# Editing a minibinder against ProX

The target is the prolyl-tRNA editing protein ProX from *Sporobacter termitidis*, possibly a single domain of it, and the binder is a 70-residue miniprotein.

Target sequence: MVKNLFLRDAKGKRHFLVVLDKDKKADLAGIREQLGCSKLSFASEERLMKHLQLTKGAVTPLGVFGNPEANVEVLLDKDLVGCPNLGVHPCDNTATVVLSYEDLVKCIESNGNSIALLNL

Starting binder: QEYARIFIRMLRTIKRRFPDLSPEVLAKIDRIMDNYERNGSLSYEDIREAEVIFAKYTGNFRIYVHHRNQ

Predicted complex (target, then binder):
């Protein structure tokens, strides 16, 4: 299973969807350093609804399909590369979507969002 | 069914971003979306048909719906 964070930059102009193994902890300072951007913080529920049409506790990489502008930047943990069976909740823990890393990338790219690989 | 909403968004995105869909694929998408509007949910059959469509345009994946108490 993966877990997801929805972050914003200091000015609130850029939004990031971070995807990593559920048992890892994301380091926001480390993410900022790799991106070379302003300070990162968790985005508000209002920003989550506006940009991904998701509610609190329902963040998922499939949420990109709620972002028709495709301006949310997706950040994938390098440790996910090559995984054959990633588990993703589609906003609801009563269902699970199982897909390869390659298909996860294809899903995200099919909506038009950018992807960056990070060392998380 | 909150997961159904995500799958409907995926189908809507496919219609928007792939304008050259065959009449057969368009009819399947429209039927699945109409079923969701009418019933507020997706049947198991609709989910399986959506998987076939997703495999072609968004990604090959399996959807597992967890059983609920009867």
């Amino acid at each position: 299973m993966v877990k997801n964070l929805f972050l914003r930059d200091a000015k609130g102009k850029r939004h990031f969807l971070v995807v990593l193994d559920k048992d890892k902890k994301a380091d926001l300072a480390g993410i900022r350093e790799q991106l070379g951007c302003s300070k990162l913080s968790f985005a508000s529920e209002e920003r989550l609804m506006k940009h991904l049409q998701l509610t609190k506790g329902a963040v998922t990489p499939l949420g990109v399909f709620g972002n028709p502008e495709a301006n949310v930047e997706v950040l994938l943990d390098k440790d996910l590369v090559g995984c054959p069976n990633l588990g993703v909740h589609p906003c609801d823990n009563t269902a699970t979507v199982v897909l390869s890393y390659e298909d996860l990338v294809k899903c995200i790219e099919s909506n038009g969002n950018s992807i960056a690989l990070l060392n998380l | 069914q909150e997961y159904a909403r995500i799958f409907i968004r995926m189908l809507r995105t496919i219609k928007r971003r792939f304008p050259d869909l065959s009449p057969e694929v368009l009819a399947k998408i429209d039927r699945i979306m109409d079923n969701y509007e009418r019933n507020g949910s997706l049947s198991y059959e609709d989910i399986r048909e959506a998987e076939v469509i997703f495999a072609k345009y968004t990604g090959n994946f399996r959807i597992y719906v967890h059983h609920r108490n009867q």

The binder's first helix lies across the target's L62, F65 and P90, reaching from D92 at one end to S110 and N111 at the other. The binder's third helix ends against target C107 and S110, and the following loop sets F61 on target V97, L99 and C107. Binder R62, Y64 and H66 then pair their backbones with target V98, T96 and T94.

All structures here are computed, and every statement about binding rests on a prediction, not a measurement. Each step edits the binder and compares the result with the baseline, the best design so far.

## Step 1: E2A + T13L

With E2A + T13L, computed binding goes down sharply. In the baseline, E2 packs and hydrogen bonds against target D92, while T13 rests on target F65. The variant has no reliable pose, so the loss cannot be traced to a contact or to either edit.

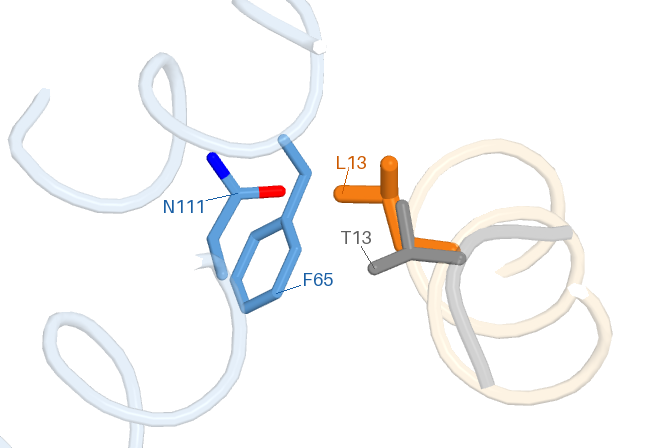
T13L is shown near target F65 and N111 with the variant laid onto the baseline pose, the old side chain gray, the new one orange and target residues blue. Only one of the repeated predictions is pictured each time, with dashes for its possible hydrogen bonds; only those that persist from model to model count as bonds in the text.

## Step 2: I6G + R16Y

The I6G + R16Y variant underperforms in silico. I6 packs on target L62, P90 and C91, whereas R16 only grazes target P68 and N111. Neither replacement holds a steady contact, and hydrogen bonds to target D92 and S110 disappear. Glycine removes a nonpolar anchor and tends to loosen helices, making it the likelier cause.

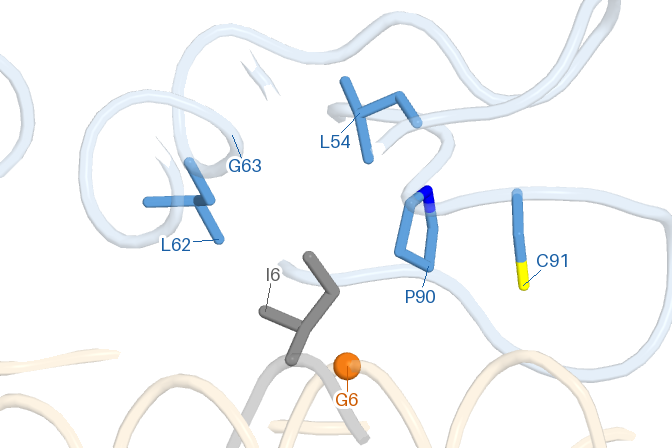
I6G is shown with target L62, P90 and C91.

## Step 3: E2A + T13I

E2A + T13I lowers computed binding. A2 keeps the contacts with target D92, and I13 still packs on target F65. However, binder R9 loses its hydrogen bond to target Q53, and T58 its bond to target C107. A bulkier residue at 13 may shift the helix, though E2A accompanies both such variants. Neither edit is kept.

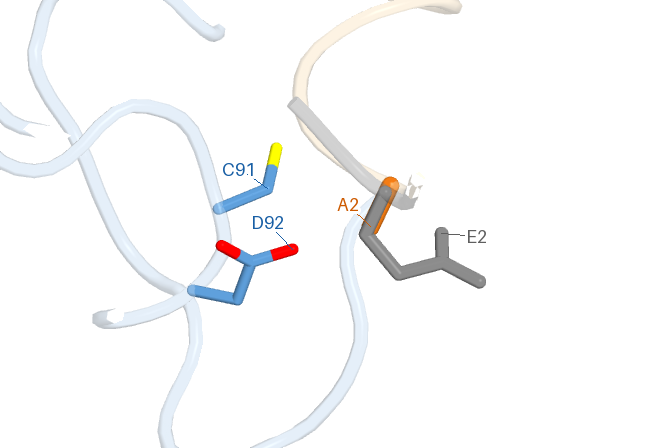
E2A is shown beside target C91 and D92.

## Step 4: M10R + F61Y

M10R + F61Y underperforms by a wide margin in silico, and the complex cannot be modelled with confidence. M10 normally lies on target F65, and F61 on target V97, L99 and C107. Adding a charge and a hydroxyl to these nonpolar contacts plausibly makes them costly to bury.

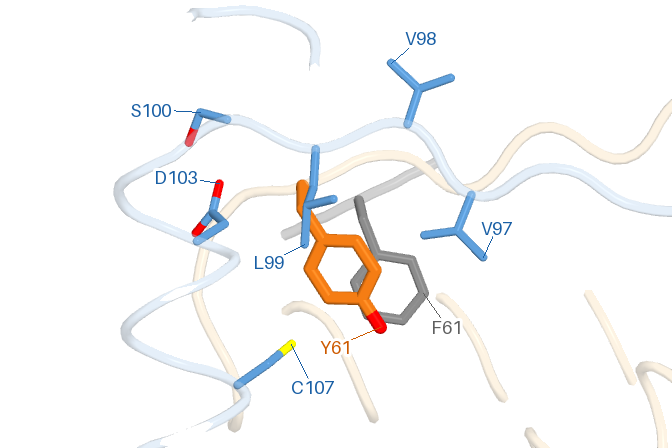
F61Y is shown near target V97, L99 and C107, with the variant laid onto the baseline pose.

## Step 5: G59I

Computed binding falls steeply with G59I. The glycine lightly brushes target D103, K106 and C107, and isoleucine packs against them. Contacts rearrange elsewhere, with binder F7 leaving target P90 and V97. The loop probably needs glycine's small size or backbone freedom, so the added packing comes at the expense of overall fit.

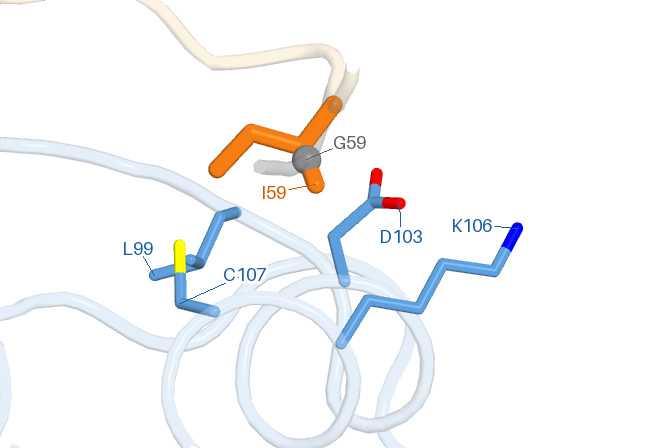
G59I is shown with target D103, K106 and C107.

## Step 6: N60L + F61M

N60L + F61M underperforms the baseline in silico. The backbone hydrogen bond from position 60 to target D103 is lost, and M61 merely skims D103 instead of packing on target V97, L99 and C107. The binder shifts, gaining hydrogen bonds to target N111 but pulling F7 off target P90 and V97. This pair alone cannot show which edit is responsible.

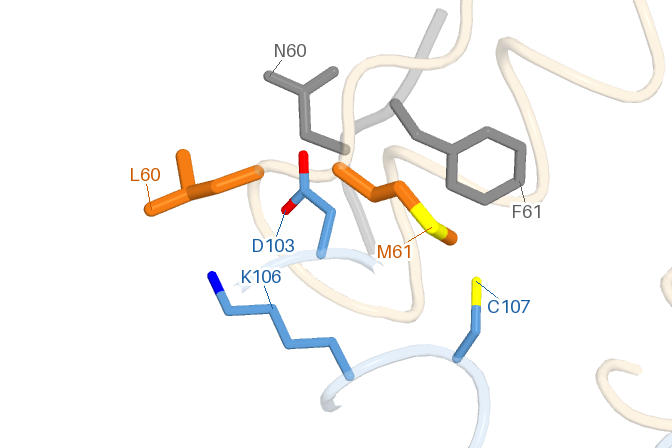
N60L + F61M is shown near target D103, K106 and C107, with the old binder laid onto the new pose.

## Step 7: T58D

T58D sends computed binding far down and leaves no dependable pose. T58 packs on target S110 and bonds to C107 through the backbone. A carboxylate is probably poorly accommodated in this spot, close to the target's nonpolar F65 and acidic D103.

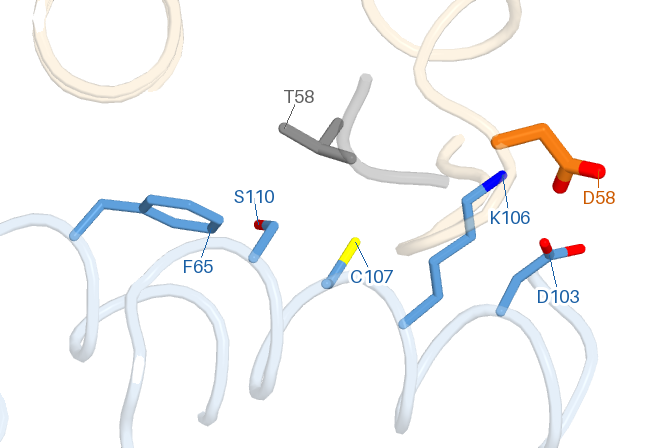
T58D is shown near target F65, D103, C107 and S110, with the variant laid onto the baseline pose.

## Step 8: M10S + R62N

The M10S + R62N variant underperforms badly in silico. Its pose is too uncertain to read. Serine is probably too short to replace M10 on target F65, and asparagine may be less suited to the strand in which R62 pairs with target V98. Either could account for the loss.

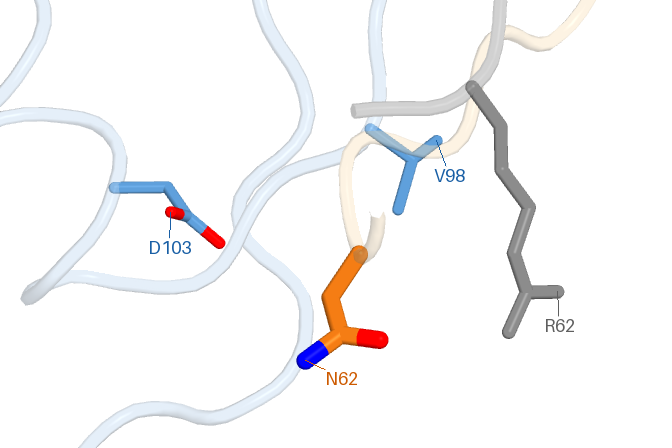
R62N is shown near target V98 and D103, with the variant laid onto the baseline pose.

## Step 9: H66K

H66K leaves computed binding about level. Lysine keeps the backbone hydrogen bond and packing with target T94, but gives up histidine's contacts with target A95 and T96. Those contacts therefore seem dispensable. The starting design remains the baseline.

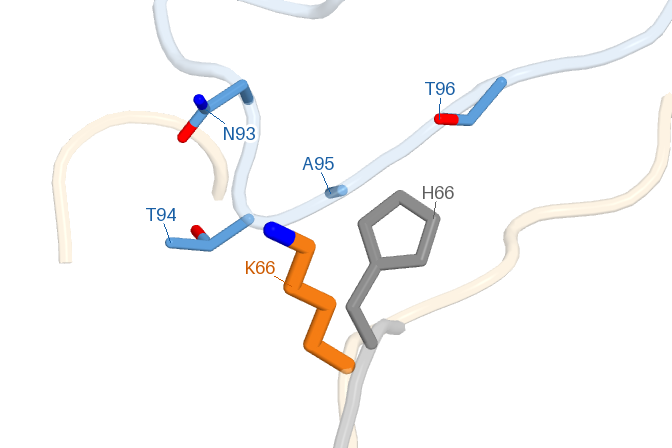
H66K is shown with target T94, A95 and T96.

## Step 10: E2S + Y3W

With E2S + Y3W, computed binding goes up. Tryptophan retains tyrosine's packing on target P90, D92 and A95, extends to T94 and adds a backbone hydrogen bond to D92. S2 hydrogen bonds to D92 as well, and binder T13 gains a bond to target N111. The larger ring may cover this loop better, while losing the glutamate may ease charge repulsion. Both edits enter the baseline, with their separate shares unknown.

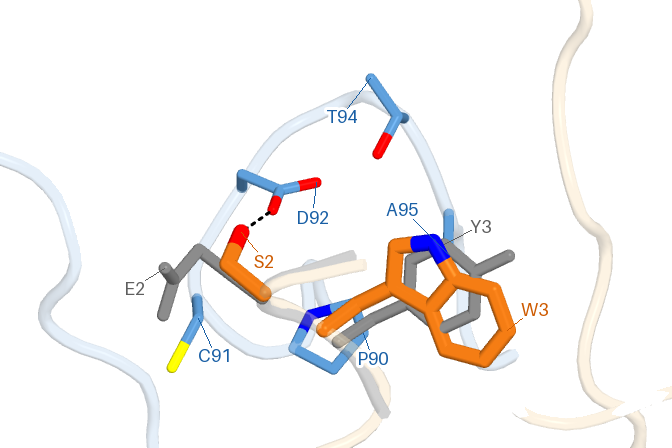
E2S + Y3W is shown with target P90, D92, T94 and A95.

## Step 11: E37R + T58L

E37R + T58L outperforms the new baseline in silico, and both edits are carried forward. Position 37 has no steady target contact before or after. L58 keeps the backbone bond to target C107 and trades packing on S110 for packing on F65, although binder T13 loses its bond to target N111. Leucine against an aromatic ring is the more direct explanation, but an indirect effect of R37 is possible.

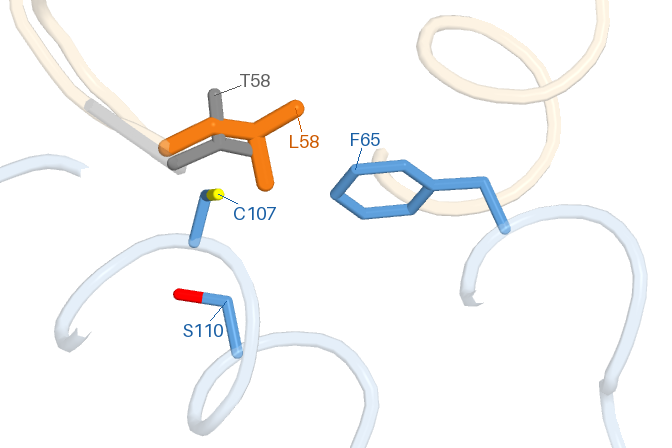
T58L is shown with target F65, C107 and S110.

## Step 12: R12E

Computed binding is essentially unchanged by R12E. Neither side chain steadily touches the target, which probably explains why reversing the charge matters so little. The baseline keeps R12.

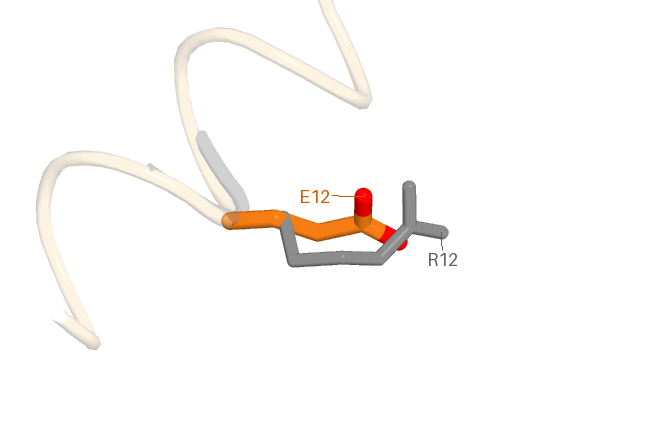
R12E is shown with no target residue close enough to draw.

## Step 13: F61M

On its own, F61M raises computed binding and joins the baseline. Methionine packs on target V97 but gives up phenylalanine's contacts with L99 and C107, and binder S2 and W3 lose hydrogen bonds. The contacts do not explain the gain, although a flexible side chain may fit more easily. This result casts suspicion on N60L in step 6, with the caveat that the baseline has since changed.

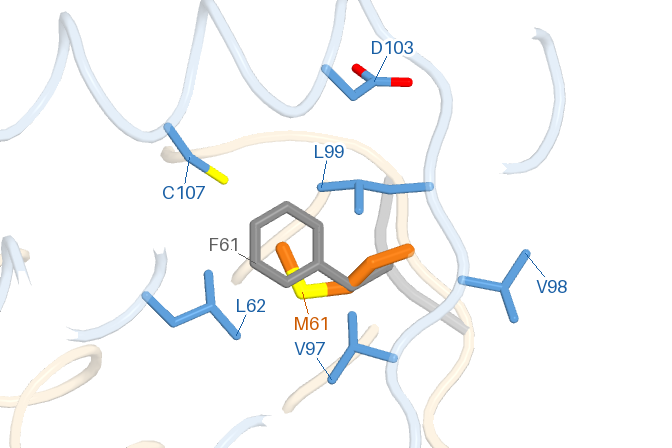
F61M is shown with target V97, L99 and C107.

## Step 14: I63E + V65L

I63E + V65L underperforms in silico and is dropped. E63 packs on target A95 and V97, where isoleucine made only slight contact with the strand. Binder position 65 still just grazes target T94 and A95. W3 moves from target T94 toward L62 and V88, while I6 and F7 leave target P90. A charge against nonpolar residues may be what unsettles the interface.

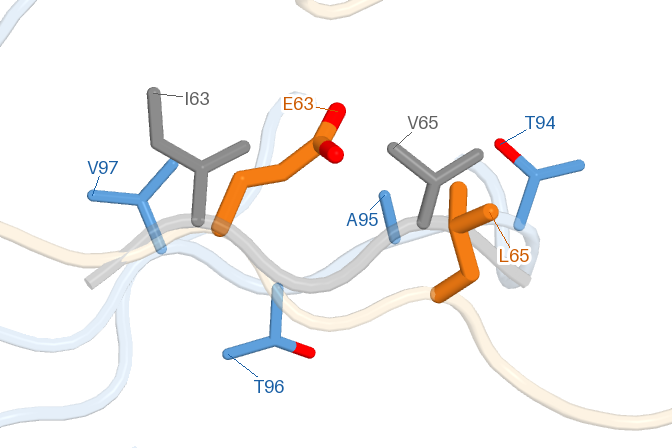
I63E + V65L is shown along target T94, A95, T96 and V97.

## Step 15: M10F + L58V

Computed binding drops a long way with M10F + L58V. Both positions still pack on target F65, with F10 adding target L62 and V58 adding S110, and the backbone bond to target C107 survives. These contacts do not account for the loss. A rigid ring and a shorter, branched side chain may simply fit less well around F65.

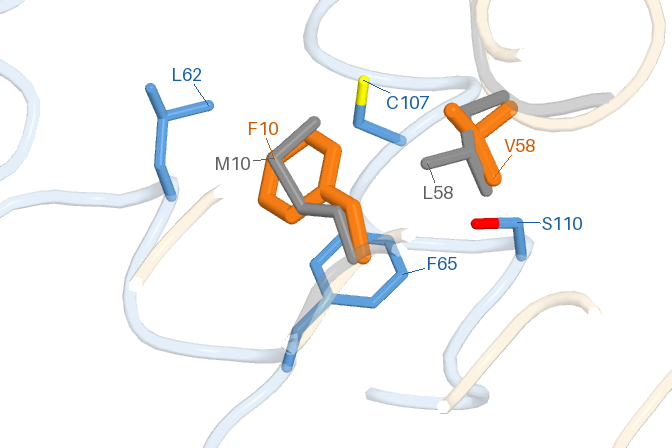
M10F + L58V is shown with target L62, F65, C107 and S110.

## Step 16: G59N

G59N heavily underperforms the baseline in silico. Where glycine scarcely touches the target, asparagine packs on D103 and C107 and hydrogen bonds to the D103 backbone, while binder I6 loses target P90. Polar and nonpolar replacements both fare poorly, suggesting that this position has little room for a side chain.

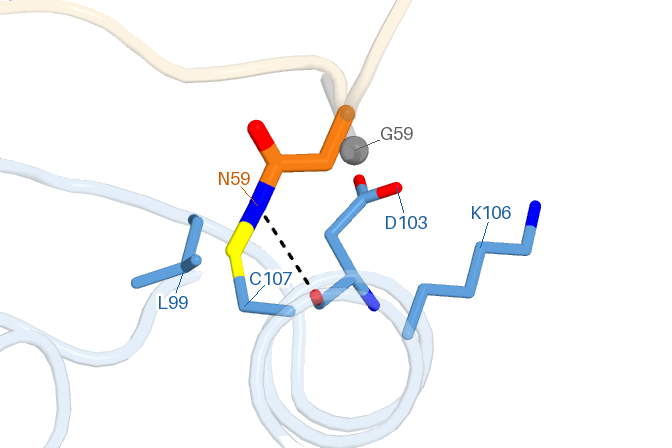
G59N is shown with target D103, K106 and C107.

## Step 17: S2G + N69W

S2G + N69W makes no clear difference to computed binding. Position 2 goes from packing on target C91 to brushing it, position 69 still has no steady contact, and binder M10 gains target L62. Neither terminal side chain appears important, and the baseline stands.

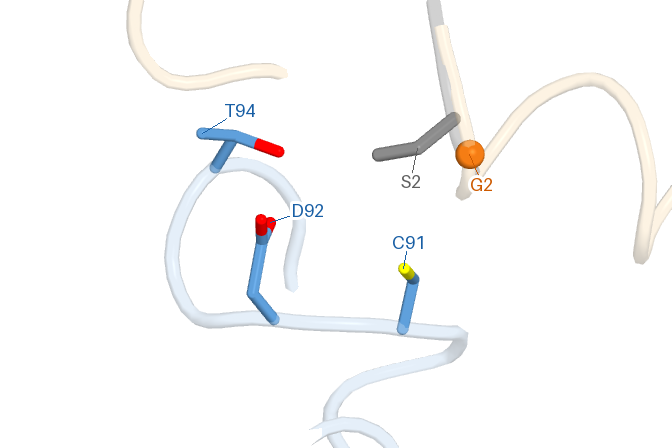
S2G is shown near target C91, D92 and T94.

## Step 18: N60K + M61N

With N60K + M61N, computed binding goes down markedly. K60 keeps the backbone bond to target D103 and N61 adds another, but the packing of position 61 on target V97 is gone. Binder W3 also leaves target T94, and F7 leaves P90. Losing a nonpolar contact is a plausible cause, though K60 may contribute.

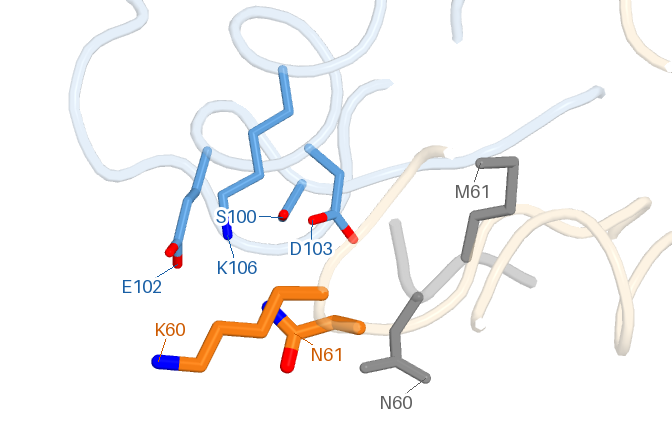
N60K + M61N is shown near target D103 and K106, with the old binder laid onto the new pose.

## The final design

The best design comes from step 13 and carries E2S + Y3W + E37R + T58L + F61M. It far outperforms the starting design in silico, and its interface is predicted with confidence.

Final binder: QSWARIFIRMLRTIKRRFPDLSPEVLAKIDRIMDNYRRNGSLSYEDIREAEVIFAKYLGNMRIYVHHRNQ

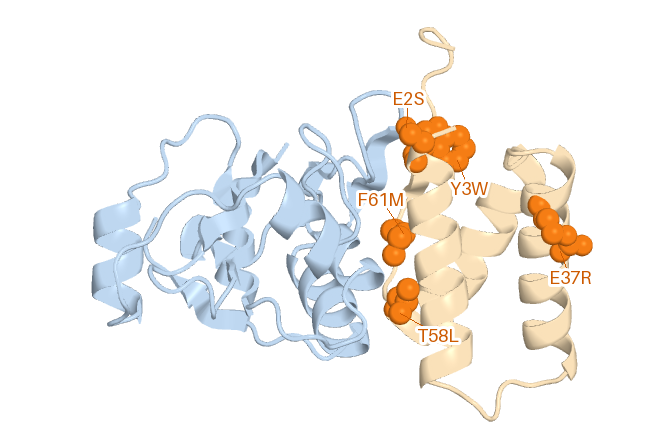
The final complex shows the target in pale blue, the binder in pale orange and the side chains that differ from the start as orange spheres.

## What the target wants

The predictions favor a nonpolar face on the binder's first helix, with W3, I6 and F7 gathered around target P90. Target F65 is best covered by binder M10, T13 and L58, with R9 alongside. Several of these preferences come from paired edits and remain tentative. Binder R9 and R17 add hydrogen bonds to the target backbone at Q53, S110 and N111.

In the binder's loop, the clearest preferences are glycine at 59 and methionine at 61, against target V97. N60 supplies a backbone bond to target D103, and positions 62, 64 and 66 pair with the target strand and its adjoining loop. Positions 12 and 69, and the side chain at 66, appear more forgiving.

The predictions argue against a side chain at 59 or aspartate at 58. Less directly, they disfavor glycine at 6, more bulk at 13, and polar replacements at 10, 61 and 63. New local contacts often accompany weaker computed binding, particularly when the first helix loses its packing on target P90.